User: The target is a bacterial protein of the dTDP-4-dehydrorhamnose 3,5-epimerase family: MIFTPSTIPEVMIVEPEPHHDARGFLARTYCEGEFACRGLNTRWPQQNHTLTKGRGSVRGLHWQADPASEIKLVRCLAGCALDVVVDVRPDSPTFGTWELHELSAASRRAIYIPAGFAHGFQCLTDECELFYLMSERHAPALARGLNASDPTLAIPWPLPVVNRSERDVNLPLWSDFAKPAVG

The starting design is a 93-residue minibinder: SAQERYALYAQERFAEAFDERYEPEPDREELRALLRAARQNVEFWRELARLEEAGLSQEEVEAIGDEFIEQVAQGGDVAELLEELKAFARALQ

This is the structural model for those sequences.
Amino acid sequence: MIFTPSTIPEVMIVEPEPHHDARGFLARTYCEGEFACRGLNTRWPQQNHTLTKGRGSVRGLHWQADPASEIKLVRCLAGCALDVVVDVRPDSPTFGTWELHELSAASRRAIYIPAGFAHGFQCLTDECELFYLMSERHAPALARGLNASDPTLAIPWPLPVVNRSERDVNLPLWSDFAKPAVG
Amino acid sequence: SAQERYALYAQERFAEAFDERYEPEPDREELRALLRAARQNVEFWRELARLEEAGLSQEEVEAIGDEFIEQVAQGGDVAELLEELKAFARALQ
């Protein structure tokens, strides 16, 4: 597997190395040893699979608070999605910055999203399927979110934002989350 | 802030104009174009904020933005339109 740090270096791009023959390919999508030797998380007690229908559909932005803050390894199994990560670590030099990453079945690319990052995506095809490795189990009382249409984050979704859940439409704004210090 | 106002403006207008340019099942090249559009959207609203900082009224900046968006929706070359906008903003400073 090929590991490439993003602009925020704790965010890692993980690309499989397929072995092709006349029947198709085999690609290692996770290897404990390759993750461990790079100091990356190797404990994944939960996995999730999503099907998202409708071009332009957005899910997120979501994370879990401490002590159930989670690392995610996210890939696209079918279609294409634009993945968004937002640094919500209060003491980070990149607090409140976002990154955009293409995830598709064609690229087989995965993104390693550290604890303290919000995650969301826009479906760019008629439907897309994402697959998640999660370092923490679901903890509803610790679930957090930010509005995908927040004017301060100003995430430049390439398509109109549609088909959000009632929860996601009502997620808080950045201004409510990241109140400035009195100065 | 001006950046927040123009980021909101661009988030709505640029995405709609760009969505009209592509079919529901984009191929690999169209997907790359959608990713470029995300960066171009940021460049666009940053330049609009610069126009206001250079002394244009919000109404004047939005009129320039609306013309830009109309040209994008009609299939204009976004990179060329952005270079024209940047050149205009530099000339005001």

Where do they meet?

Advisor: The binder's first two helices lie against the target's loop from Pro151 to Pro160 and a strand surface bearing Cys80, Leu82, Trp98 and Glu102. The loop joining those helices passes the target's Arg55 and Asp126. All structures and outcomes here are computed predictions, untested by experiment. Each design is compared with the template, the best design so far.

User: Does the variant with L8F and L35A bind more tightly than the starting template?

Advisor: No, predicted binding is weaker. In the template, binder Leu8 rests on target Pro151, and binder Leu35 on target Leu82 and Glu102. The variant has no reliable pose, so either the added bulk or the lost packing could be responsible.

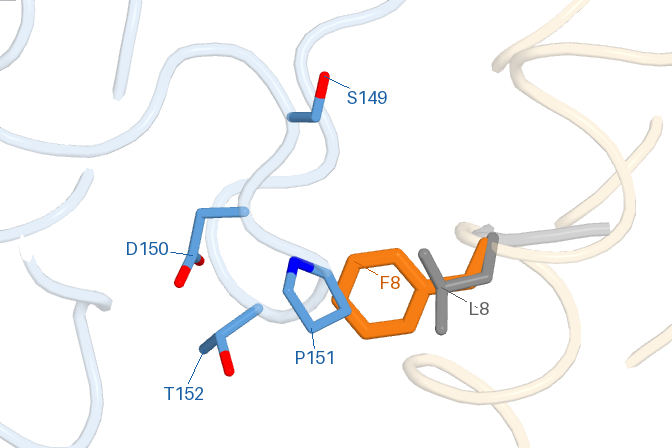
L8F overlaid on the template's pose near target Pro151 and Thr152, with the old side chain gray, the new one orange and target residues blue. The close-ups each come from a single predicted structure, whose polar contacts are dashed; the text follows the consensus of the predictions, so the two can differ.

User: Say what A15I with V42L does to the interaction.

Advisor: It loosens the modelled interaction, leaving the binder's placement uncertain. Binder Ala15 normally fits against target Leu159 and Pro160, and binder Val42 against target Trp98 and Pro156. Both replacements are larger, so one or both may crowd these spots.

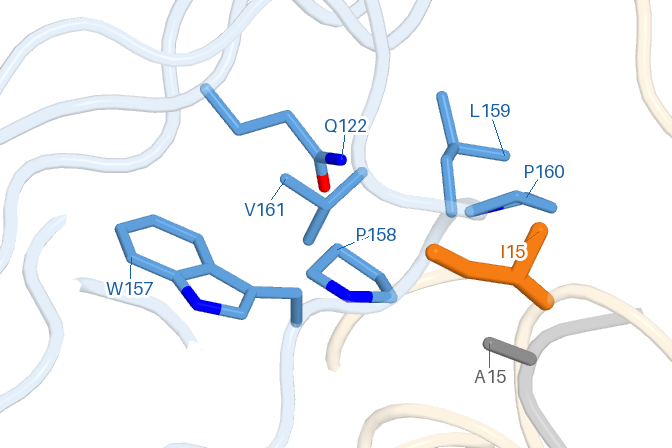
A15I overlaid on the template's pose near target Leu159 and Pro160.

User: What happens to binding with Y22W?

Advisor: Predicted binding stays put, and the template stands. Binder Tyr22 hydrogen-bonds through its backbone to target Arg55, whereas tryptophan only grazes Arg55 and Leu159. Binder Glu25 leaves target Asp126, while binder Leu31 and Leu35 gain target Glu102 and Leu100 respectively, perhaps compensating.

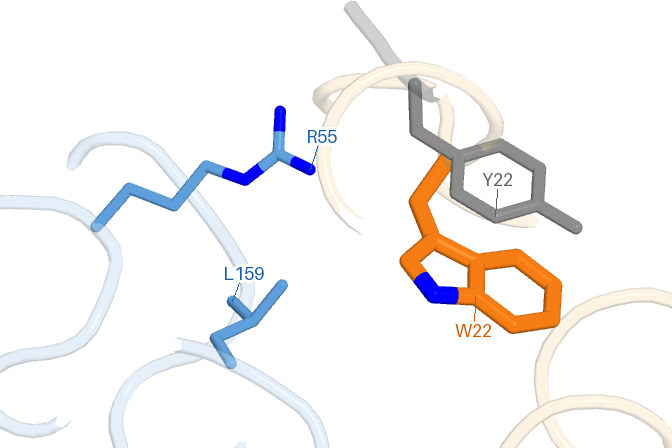
Y22W beside target Arg55 and Leu159.

User: Is F18H with N41Q a help, a hindrance or neither?

Advisor: A hindrance, by prediction. Binder Phe18, in the first helix, brushes target Pro158, and binder Asn41, in the second, lies on target Pro156. A more polar ring or a longer amide may suit these prolines poorly, but no dependable pose emerges to tell.

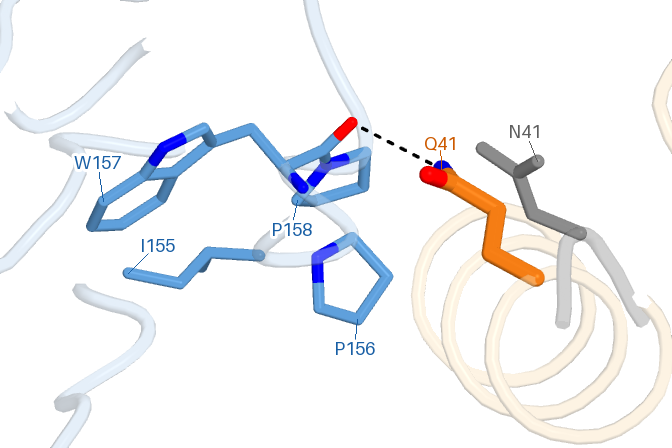
N41Q near target Pro156 and Trp157.

User: Assume D19V and E25R are introduced. Is binding predicted to drop?

Advisor: No, it is predicted to stay level, so neither is kept. Binder residue 19 loses its salt bridge to target Arg55 and its contact with Pro160, keeping Leu159. Binder residue 25 exchanges a like-charge approach to target Asp126 for packing on Thr125. Relieved repulsion may offset the lost bridge, though several other contacts also shift.

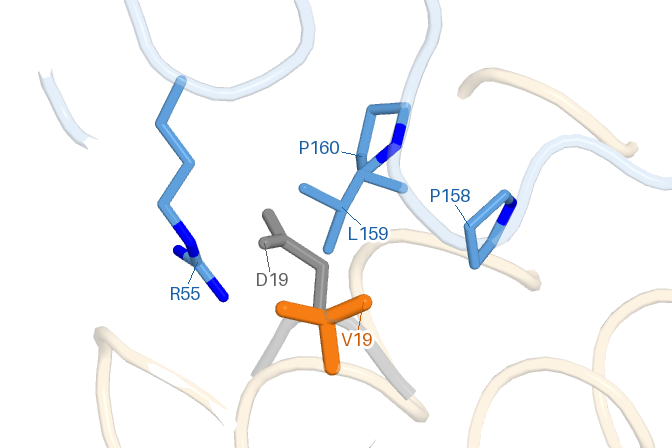
D19V beside target Arg55, Leu159 and Pro160.

User: Does the variant with P26L and V42T bind more tightly than the template?

Advisor: No, computed binding is weaker, with no trustworthy pose. Binder Pro26 skims target Leu124 and Thr125 and may stiffen the binder's loop. Threonine at binder position 42 would put a hydroxyl against the target's nonpolar Trp98 and Pro156. Either change could be costly.

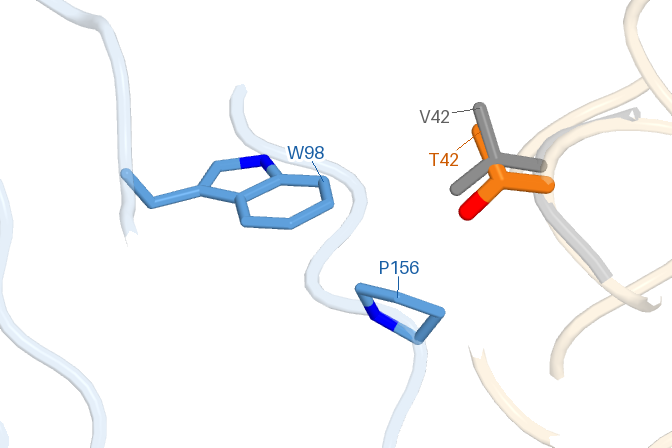
V42T overlaid on the template's pose near target Trp98 and Pro156.

User: What does E23R with L34I do to the interaction?

Advisor: It loosens the predicted interaction, and the pose becomes unreliable. In the template, binder Glu23 offers its backbone to target Arg55, and binder Leu34 sits on target Pro158 and Leu159. A positive charge near Arg55 might be repelled, but the two replacements are not separated here.

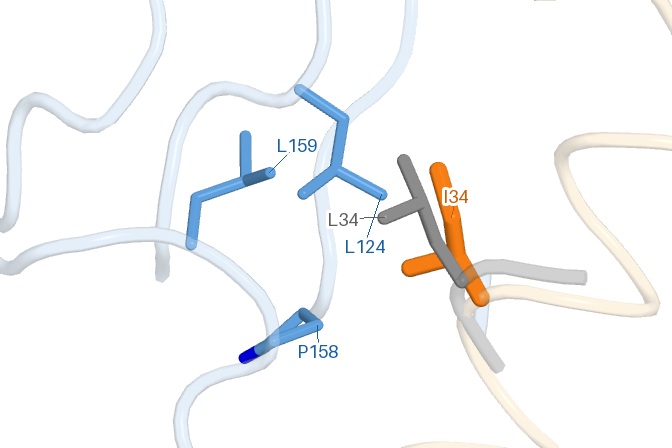
L34I near target Leu124, Pro158 and Leu159.

User: What happens to binding if L31M goes in?

Advisor: Predicted binding decreases. Binder Leu31, in the second helix, nestles against target Cys80 and Leu124, while the methionine variant finds no convincing pose. Since methionine is also hydrophobic, leucine's compact, branched shape probably matters.

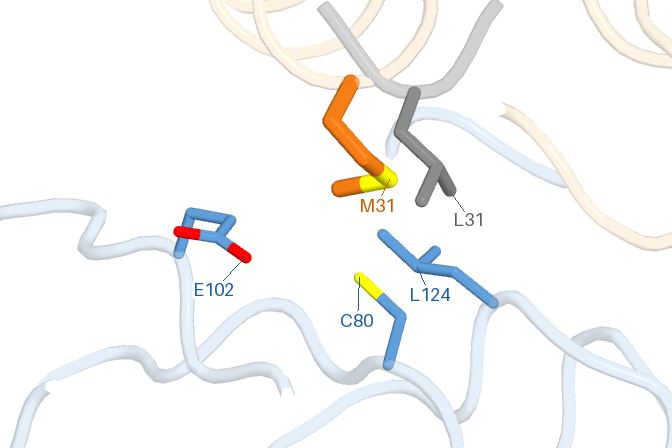
L31M near target Cys80, Glu102 and Leu124.

User: What is the verdict on A7S with E23N?

Advisor: A predicted hindrance. Binder Ala7 lightly touches target Pro151 and Ala154, and serine is more polar and less suited to a helix. Asparagine removes binder Glu23's negative charge near target Arg55. Without a credible pose, the cause stays open.

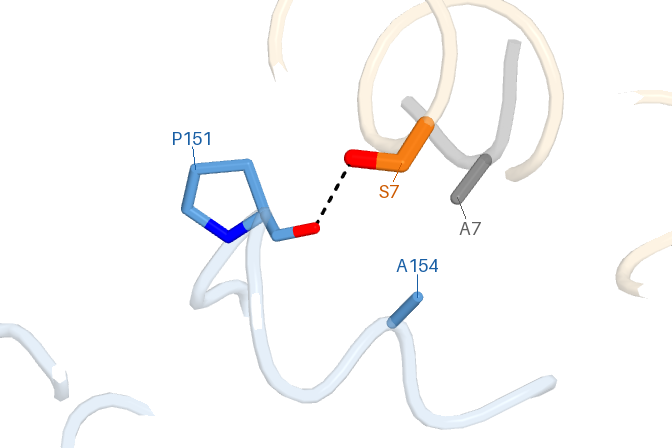
A7S near target Pro151 and Ala154.

User: Assume L35V is introduced. Is binding predicted to drop?

Advisor: No, it is predicted to rise, and this design becomes the template. Binder Val35 keeps leucine's contacts with target Leu82 and Glu102, and binder Arg39 gains a hydrogen bond to the backbone of target Leu100. The shorter side chain may let the helix settle better against the strands.

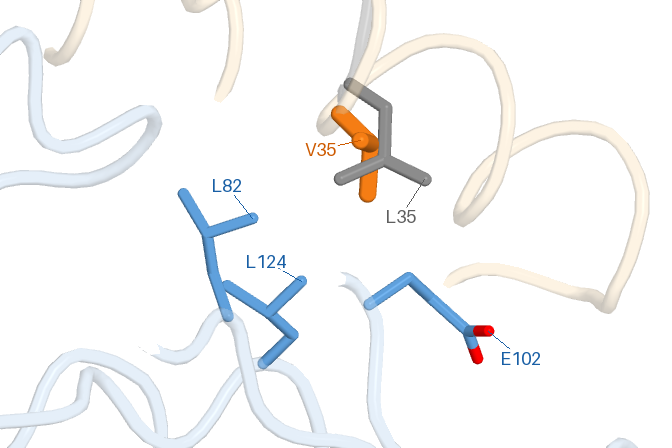
L35V beside target Leu82, Glu102 and Leu124.

User: Does the P24G variant bind more tightly than this template?

Advisor: Yes, modelled binding is tighter, so Gly24 is carried forward. Binder Pro24 hardly reaches target Arg55, whereas glycine forms a backbone hydrogen bond with it. Removing proline's ring probably frees the loop to turn toward the arginine.

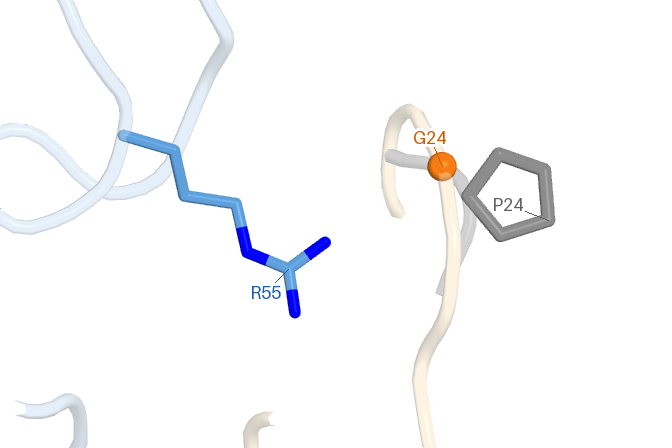
P24G beside target Arg55.

User: Say what A2R with E23P does to the interaction.

Advisor: It tightens the predicted interaction, and both join the template. Binder residue 2 has no steady target contact in either form, and binder residue 23 only skims target Arg55 before and after. Binder Gln11 gains a hydrogen bond to the backbone of target Trp157, while binder Gly24 loses its bond to Arg55. These contacts do not clearly explain the gain.

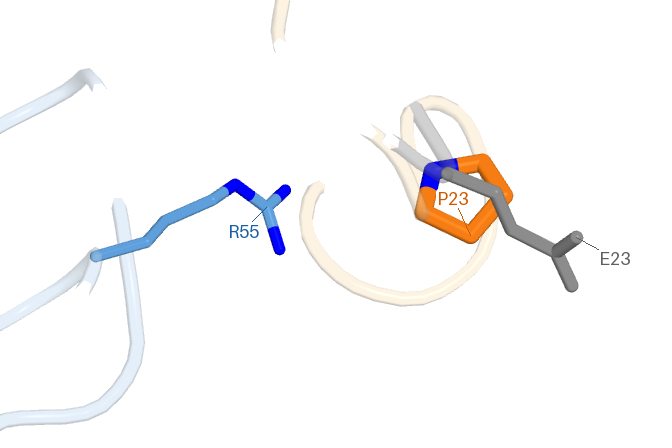
E23P beside target Arg55.

User: What happens to binding with Q11N?

Advisor: Computed binding stays put, so the template keeps Gln11. This first-helix residue bonds to the backbone of target Trp157, while the shorter asparagine bonds to the backbone of Ala154 and Ile155 and touches Pro156. Binder Glu4 loses contact with target Pro151. The target's loop seems to accommodate either amide.

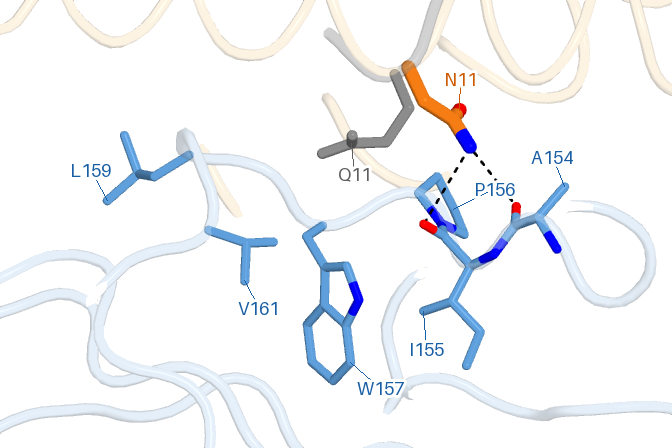
Q11N beside target Ala154, Ile155, Pro156 and Trp157.

User: Is L8V with L34I a help, a hindrance or neither?

Advisor: A help, by prediction, and both are kept. Binder Val8 still rests on target Pro151, and binder Ile34 adds target Leu124 to Pro158 and Leu159. Binder Ala38 reaches target Pro158, and binder Gly24 regains its bond to target Arg55. Fuller nonpolar packing may explain this, though neither replacement is isolated. The earlier setback with L34I may therefore reflect E23R or the different template.

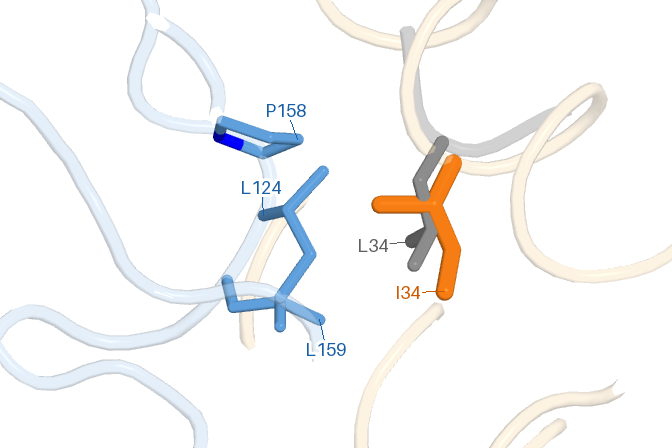
L34I beside target Leu124, Pro158 and Leu159.

User: Assume F18M and R39M are introduced. Is binding predicted to drop?

Advisor: No, it is predicted to rise, making this the template. Binder residue 18 remains peripheral, brushing target Leu159 as well as Arg55 and Pro158. Binder residue 39 trades its hydrogen bond to target Leu100 for packing on Trp98 and Leu100. Binder Trp45 gains target Ala154, binder Asn41 leaves target Pro156, and binder Gln11 moves its bond from target Trp157 to Ile155. Covering more hydrophobic surface plausibly helps, but the credit belongs to the pair.

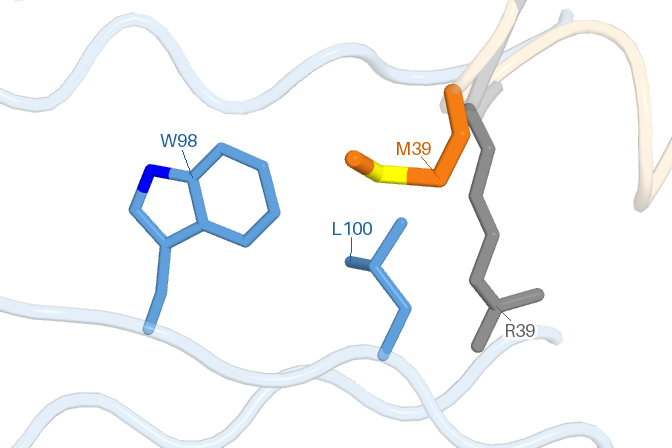
R39M beside target Trp98 and Leu100.

User: Which design is best overall?

Advisor: That last one, carrying A2R, L8V, F18M, E23P, P24G, L34I, L35V and R39M. It has a confidently modelled interface and is predicted to bind far better than the start.

Its sequence is: SRQERYAVYAQERFAEAMDERYPGEPDREELRAIVRAAMQNVEFWRELARLEEAGLSQEEVEAIGDEFIEQVAQGGDVAELLEELKAFARALQ

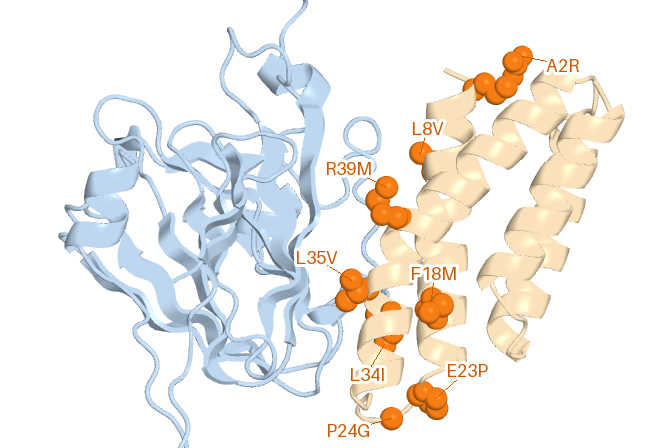
The final complex, with the target pale blue, the binder pale orange and side chains that differ from the start as orange spheres.

User: What does this target want from a binder?

Advisor: The predictions favor a closely fitted, nonpolar face on the binder's second helix. Leu31 and Ile34 cover the target's Cys80, Leu124, Pro158 and Leu159, with the short Val35 against target Glu102. The binder's Ala38, Met39, Val42 and Trp45 extend that face over the target's Trp98, Leu100, Ala154 and Pro156.

On the first helix, they favor compact side chains at 8 and 15 against the target's prolines, and an amide at 11 to bond with the target's backbone. In the binder's loop, glycine at 24 helps present backbone to target Arg55. The salt bridge from binder Asp19 persists, though it can be traded away alongside E25R without predicted loss.

The clearest thing to avoid is methionine at binder position 31. Larger residues at 8, 15 and 42, alanine at 35 and threonine at 42 also warrant caution, although each is predicted to weaken binding only as part of a pair.